The target was aminodeoxychorismate lyase.

Target sequence: MWWIDGKAEQYLPVSDRSIQFGDGCFTTSRVVNGRIVWLDRHIRRLQQAAEKLLLPDPGWQQLSDEMQQAAEGRVDGVVKAIISRGNGGRGYSPAGCDKPVRIVMQAAYPQHYVQWRQDGIRLALSPVSLAQSAWLAGIKHLNRLEQVFIRMHLEQSGADEALVLDTSGALVECCAANLFWRKGKRVFTPDVSLAGVDGVARRHIMALLSASAYELHVVTEPLETLADADEVLVCNALMPVIPVNQAHIWCYRSRELYDCLSPNCES

Starting nanobody, numbered sequentially along the chain: EVKLVESGGGLVQPGGSLRLSCAASGSISDFKIIGWYRQTPGKQRDLVADILPGDRKLYGDSVKGRFTISRDNTKNTVYLQMNSLKPEDTAVYYCYGLAVFSPRYWGQGTQVTVSS

In silico complex, binder last:
């Protein structure tokens, strides 16, 4: 089911800049018992993205209400929100585009995440690297062709998710998830200031860790840092956190950090 | 399009050595990742060793220090030098390659048997 600017609708003009240029941003949220988990954080992430993309205010309260209405009556589900700059401009110029478009959709919850939380997952290594962009890094914008190719290769690998590097060779994230690893009491997550997405679950886990006995480190590290990690986790707004049994060539058995974080990542 | 053909498998005694070769019918310089898996009967395939961009080489814990991966782009061949072989190294060894715009490529496999 789709809504555009609060109306049931599934058609968008071909001139919309989301189609022409990927000119917009999005978020994907989890529904539990008719409510969106971390709704205020999803809205705040979209606001931060819109500020960096210089998108006009699309009606943030209206978007929040529309997302919550899409969640009502559902026990489990997904609500996705997209902000498009809308129609107008000339070529790349967005001049005169002052009416952004709100797009909301509901979908089924990915049931395989239930099993993954119980059993753990395997991560392949993606052959597709993320371009670095200090301007766009951290933002969940609509230019996702790299992730499409990462996903295509992942599906051929037989693994559940994929480790993703940037073009400098630094470990950044997964196809649709952020990454954490632990060495003793130190917990690490990649810096996403040059590539990757600053996920809502990532921010939540970082806050939990800052209030814990673990030492949180935001780092730029090569893939090989995982060779001596005790534990690896992935996270996104839907998972919300999943233990990793194998990352590329390295295997992990500890669930110490997972057991600590998992109860505090549920709605 | 590109075919990968393994050779060099066989029977060897514990402590012995073998050198596996994987010849490609096209250029291996187009692969972002190229390397070796192995599979023992009744078990999942294990990643043994591979070569990443920048000629970075990774090895599984059970083979590190004993196996050496290399490639020769002019011969379109990747090699796995296996030293100090153990009975638990007995498996079918598969060459594999990953390119950005192509499916994952697999060879047909070559049997390595380490038996006293």
């Amino acid at each position: 089911m789709w809504w555009i600017d609060g109306k049931a609708e599934q058609y968008l003009p071909v001139s919309d800049r989301s189609i022409q240029f990927g000119d917009g941003c999005f978020t994907t949220s989890r529904v539990v018992n008719g409510r969106i988990v971390w709704l205020d954080r999803h809205i705040r992430r979209l606001q931060q993205a819109a500020e960096k993309l210089l998108l006009p205010d699309p009606g943030w309260q209206q978007l929040s209400d529309e997302m919550q209405q899409a969640a009502e009556g559902r026990v489990d589900g997904v609500v996705k929100a997209i902000i498009s700059r809308g129609n107008g401009g000339r070529g790349y110029s967005p001049a005169g585009c002052d009416k952004p478009v709100r797009i909301v959709m509901q979908a089924a919850y990915p049931q395989h995440y239930v099993q993954w939380r119980q059993d753990g997952i395997r991560l392949a290594l993606s052959p597709v690297s993320l371009a670095q962009s200090a301007w766009l890094a951290g933002i969940k914008h609509l230019n996702r062709l790299e992730q499409v190719f990462i996903r295509m290769h992942l599906e051929q690998s037989g693994a559940d998710e994929a480790l993703v590097l940037d073009t400098s060779g630094a470990l950044v994230e997964c196809c649709a998830a952020n990454l954490f690893w632990r060495k003793g009491k130190r917990v690490f997550t990649p810096d996403v200031s040059l590539a990757g997405v600053d996920g809502v679950a990532r921010r939540h886990i970082m806050a939990l860790l800052s209030a814990s006995a673990y030492e949180l480190h935001v780092v730029t590290e090569p893939l090989e840092t995982l060779a001596d990690a005790d534990e690896v986790l992935v996270c996104n707004a839907l998972m919300p956190v999943i233990p990793v049994n194998q990352a590329h060539i390295w295997c992990y058995r500890s669930r110490e950090l997972y057991d600590c974080l998992s109860p505090n990542c549920e709605s | 399009e590109v075919k990968l053909v393994e050779s060099g498998g066989g029977l060897v005694q514990p402590g012995g050595s073998l050198r596996l070769s994987c010849a490609a019918s096209g250029s291996i310089s187009d692969f972002k990742i190229i390397g070796w898996y192995r599979q023992t009967p009744g078990k999942q395939r294990d990643l043994v060793a591979d070569i990443l961009p920048g000629d970075r080489k990774l090895y599984g814990d059970s083979v590190k220090g004993r196996f050496t991966i290399s490639r020769d782009n002019t011969k379109n061949t990747v090699y796995l030098q296996m030293n100090s072989l153990k009975p638990e190294d007995t498996a079918v060894y598969y060459c594999y390659g990953l390119a950005v715009f192509s499916p994952r490529y697999w060879g047909q496999g070559t049997q390595v048997t380490v038996s006293s």

All structures and binding effects described here were predicted by computation, and none was measured.

## Round 1: p.Pro103Leu

In silico, the affinity of the p.Pro103Leu variant declined relative to the starting design, which was retained. Pro103, in the binder's CDR3, had only grazed target Gln156, and the leucine variant could not be placed reliably on the target. So faint a contact explained little, but the proline ring may have helped hold the loop in shape.

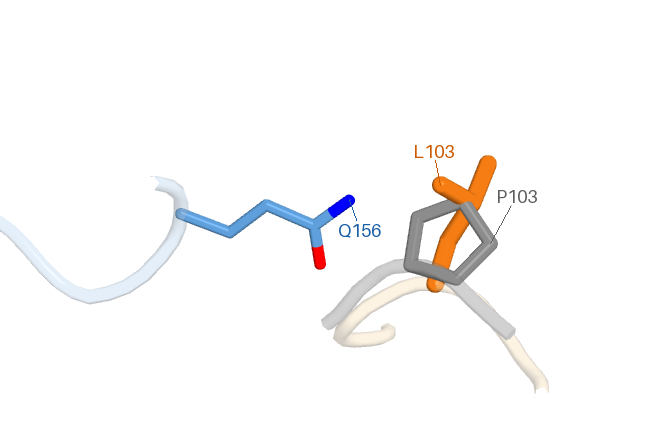
The p.Pro103Leu swap beside target Gln156, with the old side chain in gray, the new one in orange and the target in blue. These views use one predicted model apiece and draw its polar contacts as dashes; a bond that most other predictions lack is treated as absent in the text.

## Round 2: p.Leu52Glu and p.Leu58Trp

Together, p.Leu52Glu and p.Leu58Trp greatly weakened predicted affinity and were dropped. In CDR2, Leu52 had rested against target Leu125, and Leu58 against target Glu224 and Trp250. No dependable binding arrangement emerged for the variant. A charge beside a leucine could have been costly, as could the bulk of tryptophan, but the two effects were not separated.

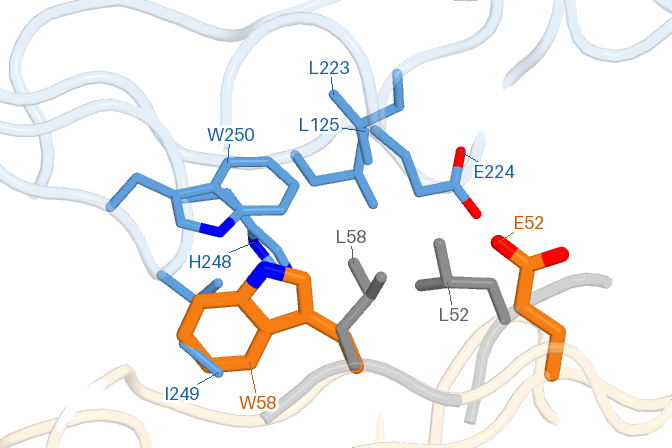
The p.Leu52Glu and p.Leu58Trp swaps, overlaid on the earlier pose, near target Leu125, Glu224 and Trp250.

## Round 3: p.Val100Ala and p.Ser102Pro

When the binder took on p.Val100Ala and p.Ser102Pro, the result was an improvement in modelled binding, and both CDR3 swaps were kept. Ala100 preserved the backbone hydrogen bond that valine had made to target His153. Ser102 had merely brushed target His153 and Gln156, whereas Pro102 nestled against Phe149, Met152 and His153 on the target's helix. A rigid, nonpolar ring plausibly suited this largely hydrophobic patch, although neither swap was tested alone.

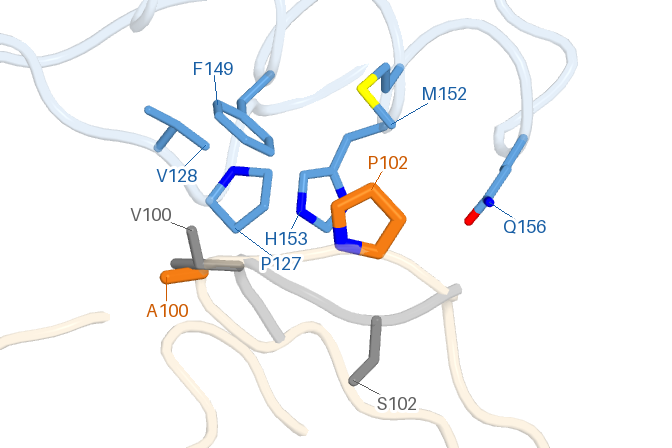
The p.Val100Ala and p.Ser102Pro swaps near target Val128, Phe149, Met152 and His153.

## Round 4: p.Ala99Lys

The p.Ala99Lys variant was predicted to gain affinity and became the best design so far. This CDR3 position formed a backbone hydrogen bond to target His153 both before and after the swap. The lysine side chain found no new partner, so the contacts left the gain unexplained.

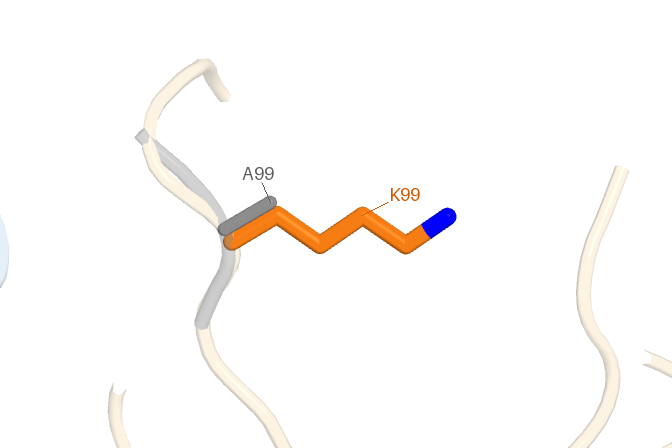
The p.Ala99Lys swap, with no target residue close enough to be drawn.

## Round 5: p.Arg56Gln and p.Phe101Gln

With p.Arg56Gln and p.Phe101Gln in place, the target was engaged far worse in the model than by the best design so far, and the pair was discarded. Arg56 in CDR2 had formed a salt bridge with target Glu224, while neutral Gln56 only skimmed target Pro222, Leu223 and Glu224. In CDR3, Gln101 still lay against target Phe149, but offered a polar amide in place of an aromatic ring. The lost charge pair, the lost ring or both could have been responsible.

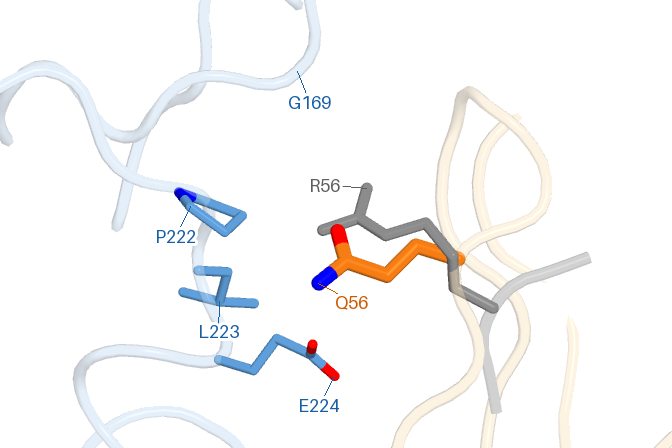
The p.Arg56Gln swap near target Pro222, Leu223 and Glu224.

## Round 6: p.Phe101Ile and p.Pro102Tyr

Computed affinity for the variant with p.Phe101Ile and p.Pro102Tyr fell far below that of the best design so far, and neither swap was kept. Binder Phe101 had leaned on target Phe149, and Pro102 on target Met152 and His153. The variant's position on the target was uncertain. Branched isoleucine may have been a poor substitute for a flat ring, or tyrosine may have been too large and left the backbone too free.

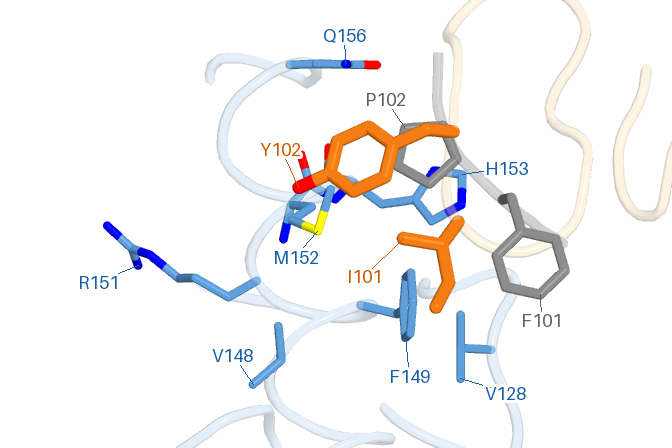
The p.Phe101Ile and p.Pro102Tyr swaps, overlaid on the earlier pose, near target Phe149, Met152 and His153.

## Round 7: p.Asp50Gly

The p.Asp50Gly swap sharply weakened predicted affinity and was set aside. Asp50 in CDR2 had been hydrogen-bonded to target His248, and the glycine variant yielded no trustworthy model of the complex. Because the swap stood alone, it pointed to this aspartate as important. The lost bond was a likely cause, though glycine could also have loosened the binder's backbone.

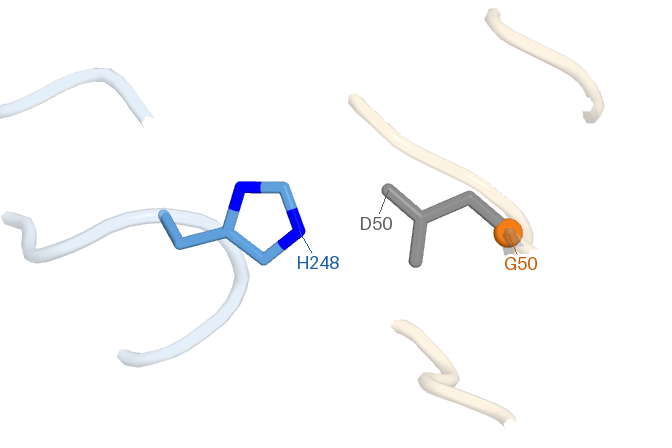
The p.Asp50Gly swap, overlaid on the earlier pose, beside target His248.

## Round 8: p.Leu52Val and p.Leu58Phe

Introducing p.Leu52Val and p.Leu58Phe brought an improvement in computed binding, and both were carried forward. Binder Val52 maintained the nonpolar contact with target Leu125. Leu58 had been touching target Glu224, Ile249 and Trp250; Phe58 gave up Ile249, kept the others and reached Leu223 and His248. A phenyl ring may have fitted well beside the target's histidine and tryptophan rings while being less bulky than the tryptophan of round 2. Its contribution could not be separated from that of the valine.

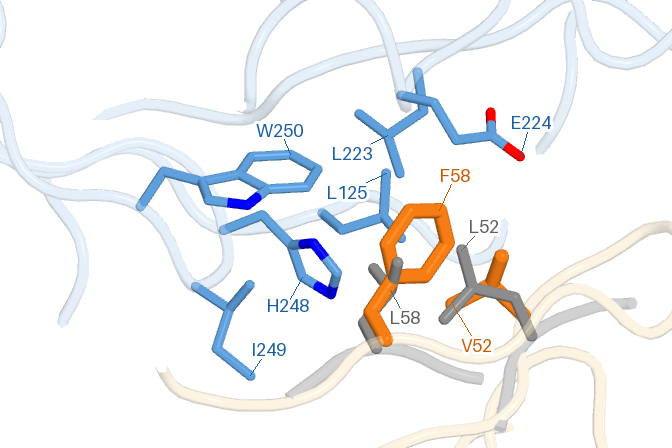
The p.Leu52Val and p.Leu58Phe swaps near target Leu125, Leu223, Glu224, His248 and Trp250.

## Round 9: p.Arg104Asn

The p.Arg104Asn variant was expected to gain affinity and replaced the best design so far. Arg104 in CDR3 had made a backbone hydrogen bond to target Gln156 and lain against target Ser157. Asn104 kept that bond, rested on Gln156 instead of Ser157, and added hydrogen bonds to both the backbone and the side chain of target His153. Its short amide, able to donate and accept such bonds, appeared to match this polar stretch of helix.

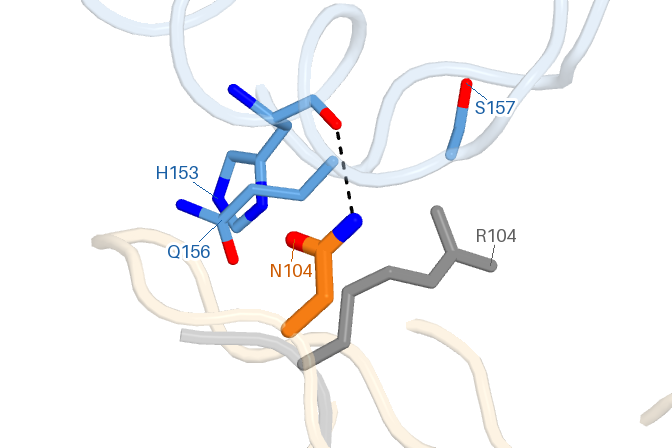
The p.Arg104Asn swap near target His153, Gln156 and Ser157.

## Round 10: p.Phe58Pro

With p.Phe58Pro in place, the target was predicted to be held less well than by the best design so far, so phenylalanine stayed. Binder Pro58 still met target His248 and Trp250 but no longer reached Leu223 or Glu224. Elsewhere, binder Pro53 picked up a contact with target Leu165, and binder Asp50 stopped packing against His248. The smaller ring probably covered too little of this surface, and may have distorted CDR2.

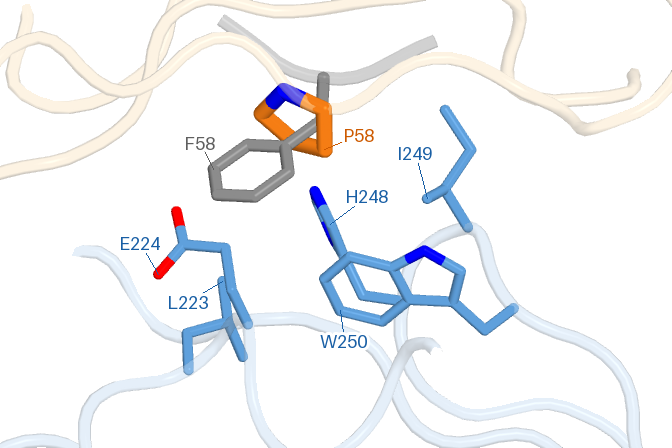
The p.Phe58Pro swap near target Leu223, Glu224, His248 and Trp250.

## Round 11: p.Asp50His and p.Asn104His

In silico, the affinity of the variant carrying p.Asp50His and p.Asn104His dropped steeply relative to the best design so far, and it was abandoned. The swaps replaced binder Asp50, which had bonded to and rested against target His248, and binder Asn104, which had bonded to target His153 and Gln156. No credible complex was obtained. Histidine can form hydrogen bonds, but its larger ring may have lacked the right geometry at either site.

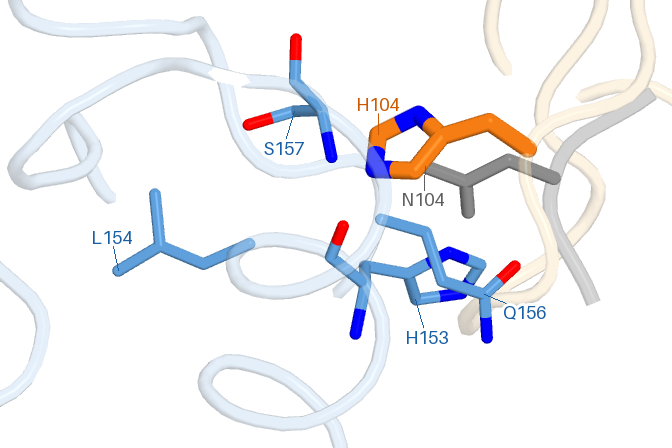
The p.Asn104His swap, overlaid on the earlier pose, near target His153, Gln156 and Ser157.

## Round 12: p.Lys32Ile and p.Ile33Phe

In CDR1, p.Lys32Ile and p.Ile33Phe together weakened predicted affinity and were not adopted. Ile32 touched target Pro127, as lysine had, and Phe33 added target Ser126 to the existing contacts with Leu125 and Pro127. Binder Asp46 also gained a salt bridge with target Arg122. However, binder Val52 lost its contact with Leu125, and binder Asp50 no longer packed against target His248. The reshaped CDR1 may have nudged CDR2 out of place, outweighing the new contacts.

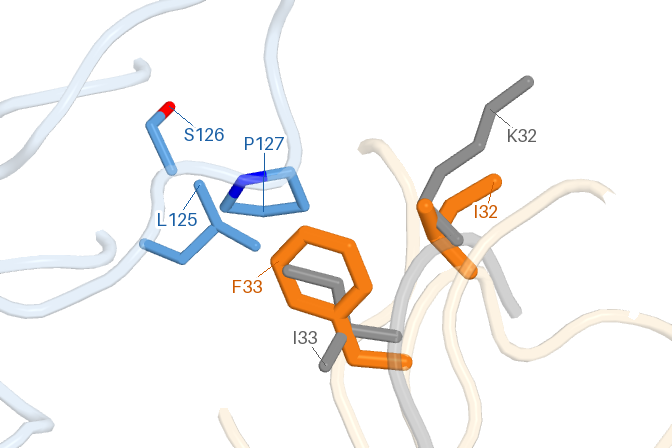
The p.Lys32Ile and p.Ile33Phe swaps near target Leu125, Ser126 and Pro127.

## Round 13: p.Ala100Val and p.Pro102Ser

Reversing round 3 with p.Ala100Val and p.Pro102Ser led to a loss of modelled binding, so alanine and proline remained. Binder Val100 rested on target Val128 without the backbone hydrogen bond to target His153. Ser102 only grazed His153, giving up proline's contacts with target Phe149 and Met152. Valine had supported that hydrogen bond in the starting design, so its loss probably depended on the surrounding loop. The result again favored the Ala100 and Pro102 pair without separating their roles.

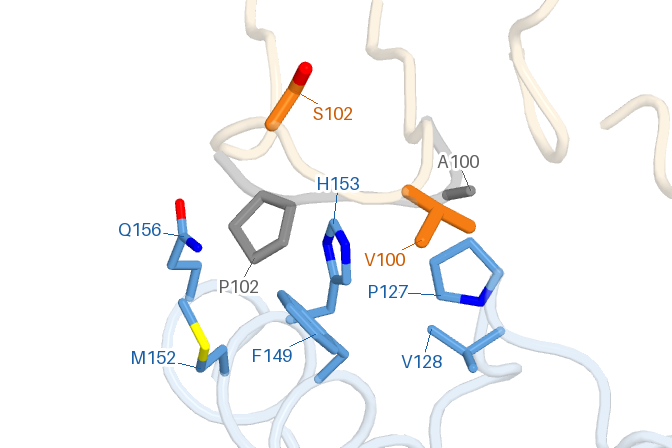
The p.Ala100Val and p.Pro102Ser swaps near target Val128, Phe149, Met152 and His153.

## Round 14: p.Phe58Ile and p.Leu98Phe

The variant with p.Phe58Ile and p.Leu98Phe was predicted to lose a great deal of affinity and was not kept. Binder Phe58 had spanned target Leu223, Glu224, His248 and Trp250, while Leu98 in CDR3 had sat against target Pro127. Modelling did not settle on a bound arrangement. Isoleucine may have covered the first site poorly, or phenylalanine may have crowded the second.

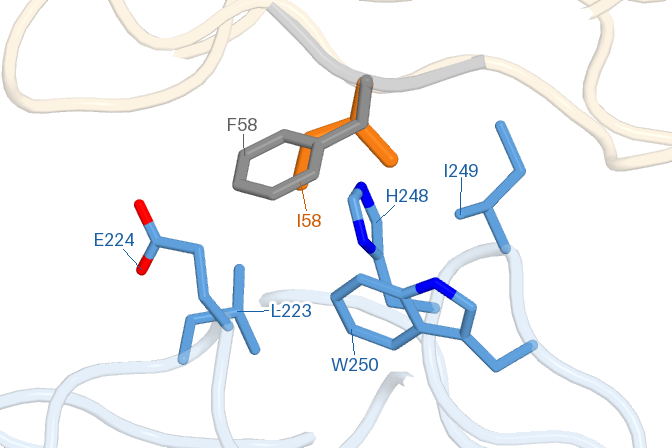
The p.Phe58Ile swap, overlaid on the earlier pose, near target Leu223, Glu224, His248 and Trp250.

## Final design and the target's preferences

The best design overall came from round 9 and carried p.Leu52Val, p.Leu58Phe, p.Ala99Lys, p.Val100Ala, p.Ser102Pro and p.Arg104Asn. Its interface was modelled with confidence, and its predicted binding was far better than that of the starting design.

Final sequence: EVKLVESGGGLVQPGGSLRLSCAASGSISDFKIIGWYRQTPGKQRDLVADIVPGDRKFYGDSVKGRFTISRDNTKNTVYLQMNSLKPEDTAVYYCYGLKAFPPNYWGQGTQVTVSS

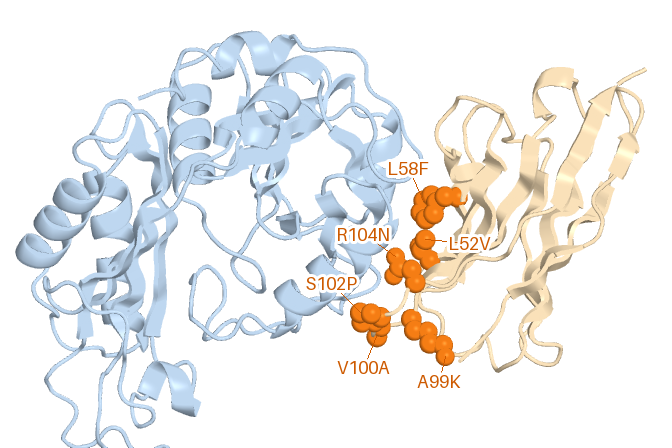
The final complex, with the target in pale blue, the binder in pale orange and side chains that differ from the start as orange spheres.

Along the target helix from Phe149 to Gln156, the predictions favored a CDR3 with aromatic Phe101, compact Pro102 and a short amide at Asn104. Binder Lys99 and Ala100 bonded to target His153 through the backbone, and Pro103 was preferred to leucine despite little direct contact.

In CDR2, they favored acidic Asp50 facing target His248, positive Arg56 facing target Glu224, modest nonpolar Val52 on target Leu125, and the ring of Phe58 across target Leu223, Glu224, His248 and Trp250. Binder Lys32, Ile33 and Leu98 covered target Pro127, while framework Leu47, never varied, lay against target His248 and Ile249.

The predictions argued against removing the binder's Asp50 or placing proline at 103's neighbor in importance, position 58. With less certainty, because the swaps came in pairs, they also disfavored a negative charge at binder position 52, loss of the charge at 56 or the ring at 101, and large aromatic replacements at 33, 58, 98 or 102, other than phenylalanine at 58.